Our starting design is an antibody Fv, modelled against a helical face of an HPt domain-containing protein from Candidatus Marinimicrobia. All the structures here are computed, so every effect on binding is a prediction, with no measurement behind it.

The target: MTEDYLNDPEFIIIRREYLDDLRAKAPENLASAQAGNFEPVRTFGHNLKGNGTSFGFQRISELGADIEKAAIEGAQDILLDRLPKLIEFLGEVTL

The starting Fv: VH: EVQLVESGGGLVQPGGSLRLSCAASEFTISTVSMSWVRQAPGKGLEWVSVIYIGSVTSYADSVKGRFTISRDNSKNTLYLQMNSLRAEDTGVYYCARENAFYFLYWGQGTLVTVSS VL: DIQMTQSPSSLSASVGDRVTITCQASQDLGNYLNWYQQKPGKAPKLLIFDTKILQTGVPSRFSASGSGTDFTFTISSLQPEDIATYYCHQDFYSPSTFGQGTRLEIK

Numbering runs sequentially along each chain. Antibody residues are labelled heavy-chain or light-chain, and all others belong to the target.

In the middle of the site, heavy-chain Ser33 and the backbone of heavy-chain Ala100 hydrogen bond to Glu88, while heavy-chain Phe101 rests against Arg59, Leu63 and Lys85. To one side, the second heavy-chain loop covers Gln34, Leu80, Asp81, Pro84 and Ile87. To the other, light-chain Asp50 pairs with Arg59, and light-chain Asp91 with Lys85. This design is our baseline until a candidate improves on it.

We begin with light-chain Ser94 to His, where the serine only grazes Asp81. The candidate is expected to be a weaker binder. It has no reliable pose, so we cannot read its contacts, though a ring may be too bulky for this spot. We keep the serine.

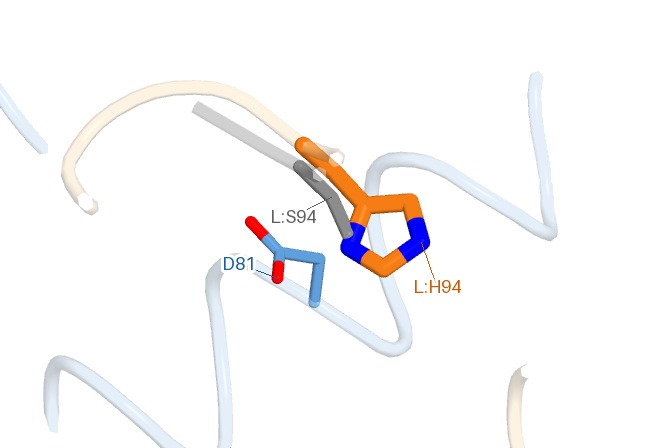
Light-chain Ser94 to His beside Asp81, with the old side chain in gray, the new one in orange and the target's residues in blue. Dashes in these pictures mark polar contacts in a single prediction; some don't hold up in repeat predictions, and the text doesn't count them.

Now take heavy-chain Ala100 to Asp, light-chain Tyr32 to Lys and light-chain Phe92 to Lys. The alanine touches Phe89 and bonds to Glu88 through its backbone, the tyrosine hydrogen bonds to Arg59 and Glu62, and the phenylalanine lies against Leu63 and Arg82. We expect a much weaker binder, and no convincing pose emerges. Each new charge would land near a like charge, and two aromatic rings are gone, so we cannot single out one cause.

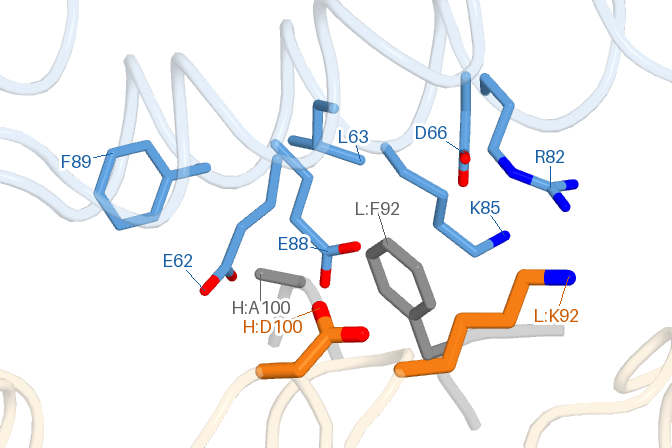
Light-chain Phe92 to Lys and heavy-chain Ala100 to Asp, with Leu63, Arg82, Glu88 and Phe89 among the target residues drawn.

Next come heavy-chain Arg97 to Pro, heavy-chain Phe101 to Pro and light-chain Tyr32 to Leu. The arginine brushes Glu92, the phenylalanine fills the space by Arg59, Leu63 and Lys85, and the tyrosine engages Arg59 and Glu62. Again the expectation is a far weaker binder, without a settled pose. The prolines may distort the third heavy-chain loop, and leucine cannot make tyrosine's side-chain hydrogen bonds.

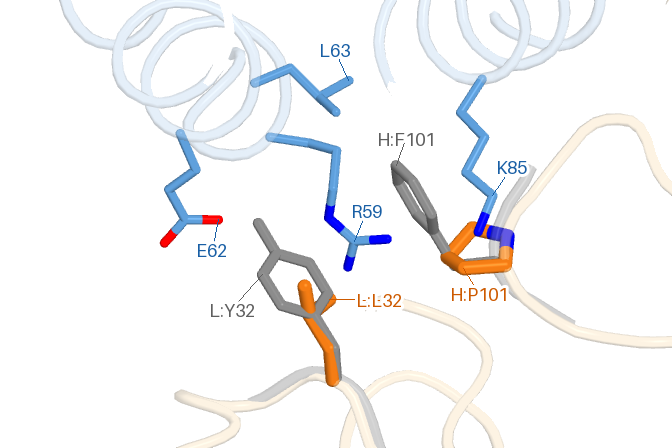
Heavy-chain Phe101 to Pro and light-chain Tyr32 to Leu, laid onto the earlier pose near Arg59, Glu62, Leu63 and Lys85.

Consider heavy-chain Glu98 to Arg on its own. The glutamate sits close to Glu88, one negative charge beside another. This candidate is expected to be a much stronger binder, and it becomes the baseline. The arginine forms a salt bridge with Glu88, so a likely repulsion has turned into an attraction. The neighbours adjust too: heavy-chain Tyr52 leaves Asp81 and leans on Glu88, and heavy-chain Val56 trades Leu80 for Leu30.

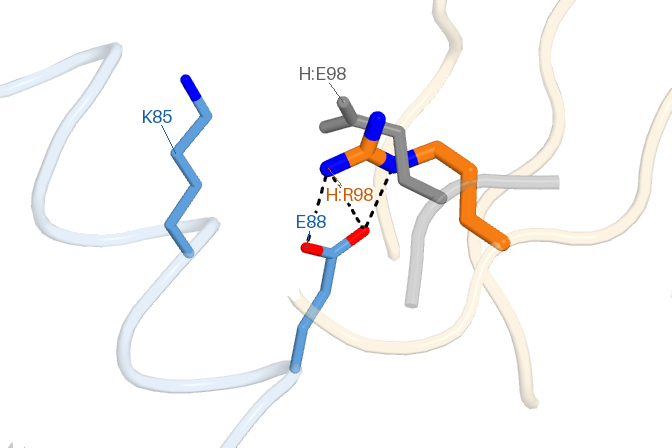
Heavy-chain Glu98 to Arg, shown with Lys85 and Glu88.

From here we try heavy-chain Val56 to Ile, light-chain Asn31 to Lys and light-chain Phe92 to Tyr. The valine touches Leu30 and Pro84, the asparagine hydrogen bonds to Arg59, and the phenylalanine rests on Leu63 and Arg82. A far weaker binder is expected, with no trustworthy pose. Lysine beside the positive Arg59 is one suspect, but this candidate cannot separate the three substitutions.

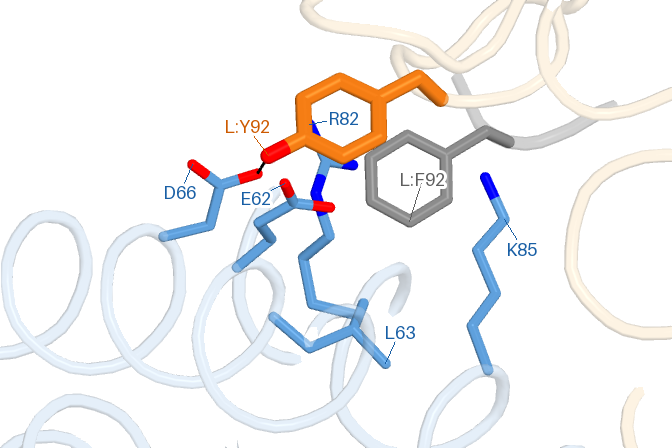
Light-chain Phe92 to Tyr among Glu62, Leu63, Asp66, Arg82 and Lys85.

What about heavy-chain Arg97 to Lys with heavy-chain Arg98 to Leu? The first arginine has no lasting contact in this baseline, and the second pairs with Glu88. The result is expected to be a much weaker binder. The lysine finds no partner, and the leucine hardly reaches Glu88. Light-chain Asp91 regains its salt bridge with Lys85, but that apparently cannot offset losing the pairing with Glu88 and the packing around it.

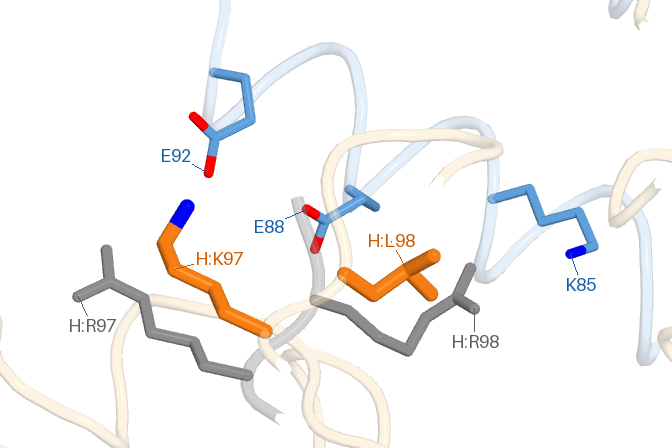
Heavy-chain Arg98 to Leu and heavy-chain Arg97 to Lys, with Lys85, Glu88 and Glu92.

Another candidate combines heavy-chain Arg98 to Pro with light-chain Asp91 to Leu. These residues hold Glu88 by a salt bridge and Lys85 by a backbone hydrogen bond, respectively. Here too we expect a far weaker binder, and the pose is uncertain. Both central target charges lose an oppositely charged neighbour, and proline may also strain the loop. The baseline stands.

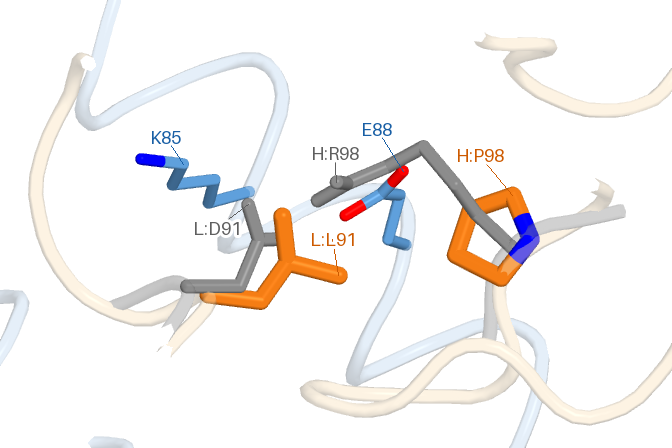
Heavy-chain Arg98 to Pro and light-chain Asp91 to Leu, laid onto the earlier pose by Lys85 and Glu88.

We turn to heavy-chain Tyr52 to Lys, heavy-chain Thr57 to Ile and light-chain Asn31 to Lys. The tyrosine lies across Pro84, Lys85 and Glu88, the threonine has no regular contact, and the asparagine bonds to Arg59. This is expected to be a much weaker binder. The antibody adopts a different pose, with heavy-chain Lys52 pairing with Glu73 and touching Ile72, light-chain Lys31 pairing with Asp77, and the isoleucine making no steady contact. New salt bridges, it seems, need not make up for the original fit.

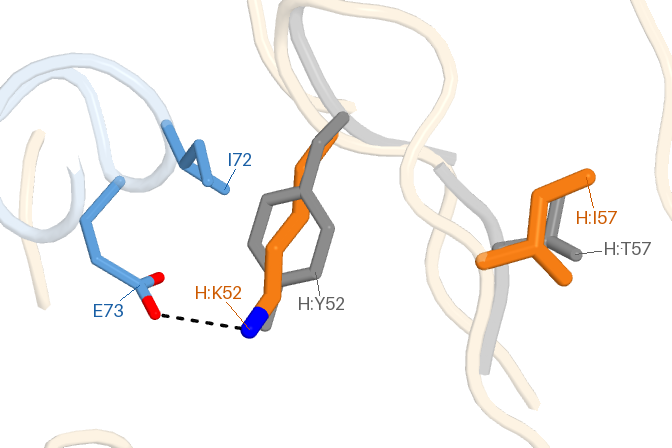
Heavy-chain Tyr52 to Lys and heavy-chain Thr57 to Ile, with the old binder laid onto the new pose near Ile72 and Glu73.

Now we combine heavy-chain Tyr52 to Lys, heavy-chain Arg98 to Leu and light-chain Phe92 to Tyr. Recall that the tyrosine covers Pro84, Lys85 and Glu88, the arginine pairs with Glu88, and the phenylalanine meets Leu63 and Arg82. Together, the substitutions are expected to give a stronger binder, and all three enter the baseline.

The pose shifts. Heavy-chain Lys52 makes a salt bridge with Asp81 and packs against Pro84. Light-chain Tyr92 stays on Arg82 and gains a hydrogen bond to Asp66, while heavy-chain Leu98 only skims Lys85 and Glu88. Plausibly, the new links to acidic residues on either flank outweigh the lost central salt bridge. Each substitution has already appeared in a losing candidate, so the credit belongs to the combination.

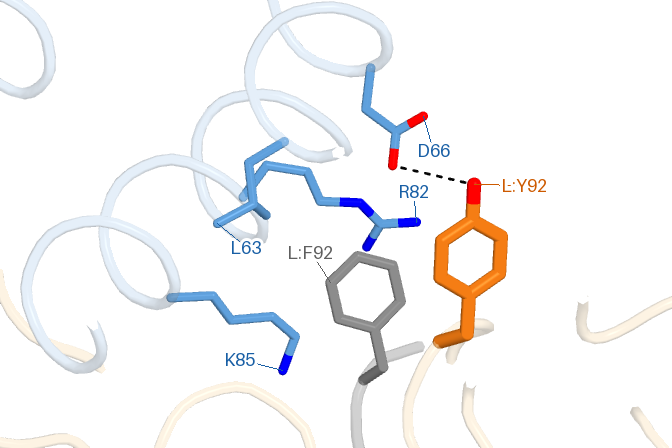
Light-chain Phe92 to Tyr, shown with Leu63, Asp66, Arg82 and Lys85.

Our next substitution is heavy-chain Ala100 to Pro. The alanine now nestles against Lys85, with its backbone bonded to Glu88. The expectation is a far weaker binder. Proline touches both residues, but it has no backbone amide hydrogen to donate, which probably explains the missing bond. Heavy-chain Ser33 also loses a hydrogen bond to Glu88, so the disturbance spreads beyond one residue.

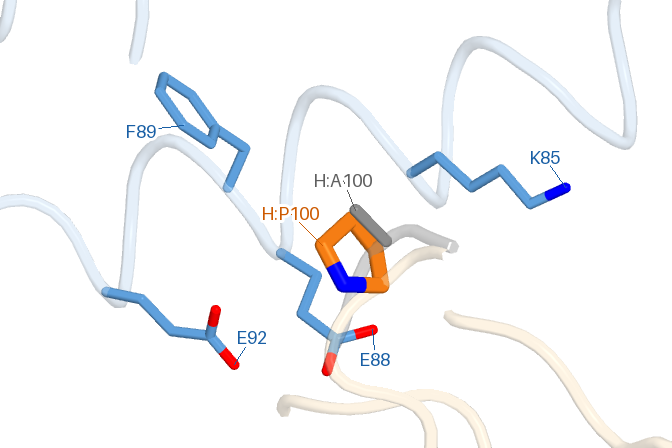
Heavy-chain Ala100 to Pro among Lys85, Glu88, Phe89 and Glu92.

Then we have heavy-chain Thr57 to Ile with heavy-chain Arg97 to Lys. The threonine still has no steady partner, while the arginine now pairs with Glu92. This candidate is expected to bind about as well as the baseline, which we keep. Lysine preserves the salt bridge, and isoleucine stays clear of the target, suggesting that either positive side chain can serve Glu92.

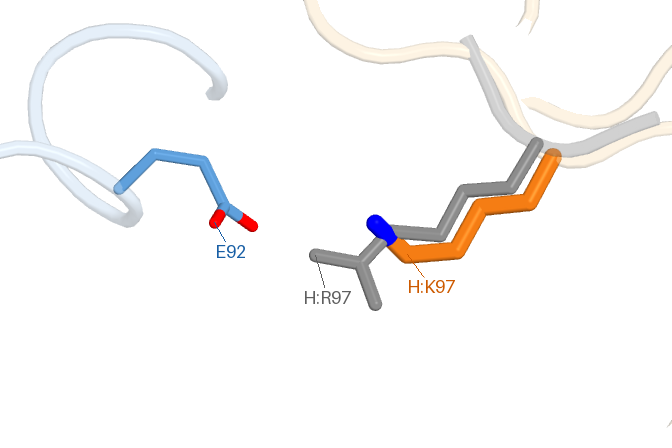
Heavy-chain Arg97 to Lys, shown with Glu92.

Now try heavy-chain Ala100 to Arg, replacing that same alanine against Lys85 and Glu88. It is expected to be a much weaker binder. The arginine makes no lasting contact, and links elsewhere to Gln34, Pro84 and Glu92 disappear. Although acidic residues are nearby, a long positive side chain probably cannot fit this close to Lys85.

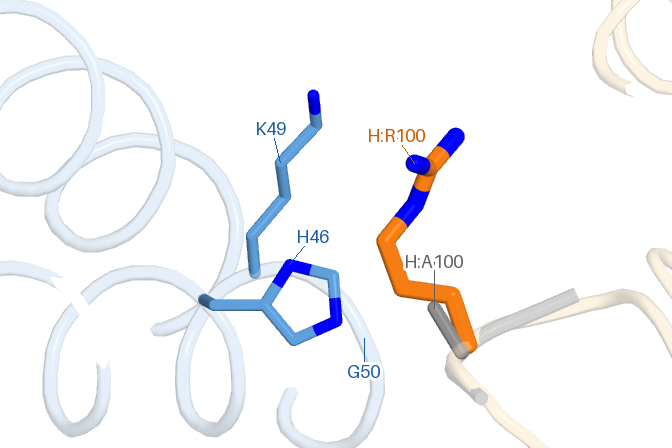
Heavy-chain Ala100 to Arg, with the old binder laid onto the new pose near His46, Lys49 and Gly50.

We move to heavy-chain Val32 to Ile and light-chain Asp91 to Asn. The valine just brushes Glu88, and the aspartate forms a salt bridge with Lys85. Once more, a far weaker binder is expected. Isoleucine touches as lightly as valine, while asparagine holds Lys85 only by a backbone hydrogen bond. The pose shifts, and the pairing with Glu92 goes too. Losing the negative charge is the likelier cause, though the two substitutions are not separated.

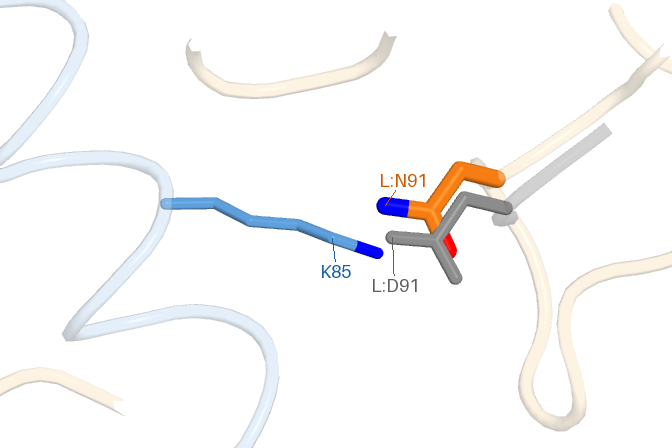
Light-chain Asp91 to Asn beside Lys85.

Take heavy-chain Leu98 to Gly with light-chain Asn31 to Lys. The leucine lightly touches Lys85 and Glu88, and the asparagine hydrogen bonds to Arg59. We expect this to be a much weaker binder. The lysine gains a salt bridge with Glu62, but light-chain Tyr32 stops packing on Arg59, and heavy-chain Phe101 comes off Arg82. Glycine, which scarcely meets Glu88, may loosen the loop, and lysine may unsettle the contacts around Arg59.

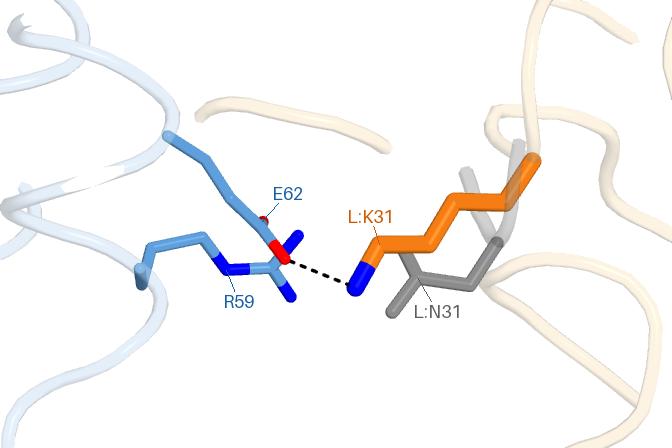
Light-chain Asn31 to Lys, shown with Arg59 and Glu62.

Now consider heavy-chain Val56 to Ile with light-chain Ser96 to Pro. The valine rests on Leu80, and the serine has no steady target contact. This candidate is expected to be a stronger binder, and we carry both substitutions forward. The larger isoleucine reaches Gln34 as well as Leu80, while the proline remains off the target. Fuller packing, a stiffer light-chain loop, or both could explain the gain, which comes even though light-chain Asp91 now sits near the like-charged Asp81.

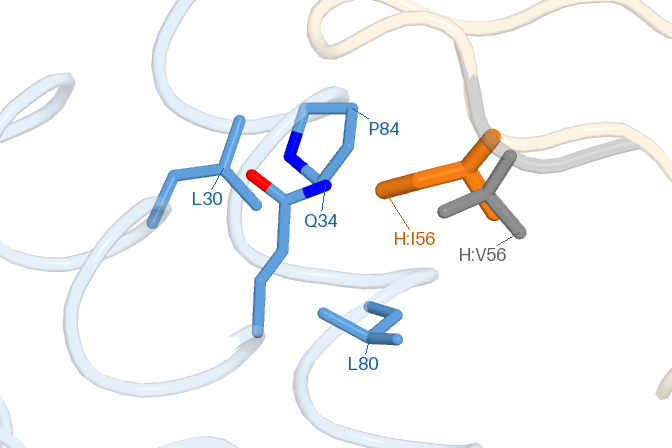
Heavy-chain Val56 to Ile among Leu30, Gln34, Leu80 and Pro84.

That is the best design overall. It has a confidently modelled interface and is expected to be a far stronger binder than the start. It carries heavy-chain Tyr52 to Lys, Val56 to Ile and Glu98 to Leu, along with light-chain Phe92 to Tyr and Ser96 to Pro.

Its sequence: VH: EVQLVESGGGLVQPGGSLRLSCAASEFTISTVSMSWVRQAPGKGLEWVSVIKIGSITSYADSVKGRFTISRDNSKNTLYLQMNSLRAEDTGVYYCARLNAFYFLYWGQGTLVTVSS VL: DIQMTQSPSSLSASVGDRVTITCQASQDLGNYLNWYQQKPGKAPKLLIFDTKILQTGVPSRFSASGSGTDFTFTISSLQPEDIATYYCHQDYYSPPTFGQGTRLEIK

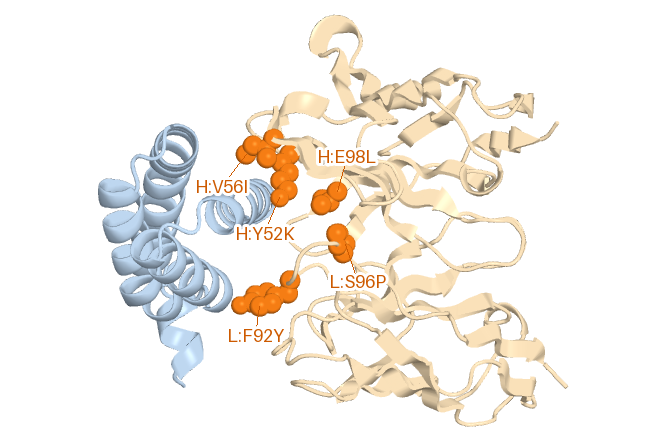
The final complex, with the target in pale blue, the binder in pale orange and the side chains that differ from the start as orange spheres.

So what does this target want? The predictions favor matching its charges place by place: positive side chains at heavy-chain 52 and 97 for Asp81 and Glu92, and aspartates at light-chain 50 and 91 for Arg59 and Lys85. At the centre, they favor heavy-chain Ser33 and a small heavy-chain Ala100, whose backbone can bond to Glu88. Around these, aromatic heavy-chain Phe101 covers Leu63, Arg82 and Lys85, light-chain Tyr32 and Tyr92 offer hydrogen bonds to Glu62 and Asp66, and heavy-chain Ile53 and Ile56 pack along the stretch from Leu80 to Ile87.

The predictions argue against an acid at heavy-chain 98. Arginine suits that position in the earlier pose, and leucine succeeds only alongside heavy-chain Lys52 and light-chain Tyr92. They also disfavor proline or arginine at heavy-chain 100 and histidine at light-chain 94. Every candidate with lysine at light-chain 31, or proline in the third heavy-chain loop, fares poorly, though mostly in company with other substitutions. Above all, they favor new contacts that leave the hold on Lys85 and Glu88 intact.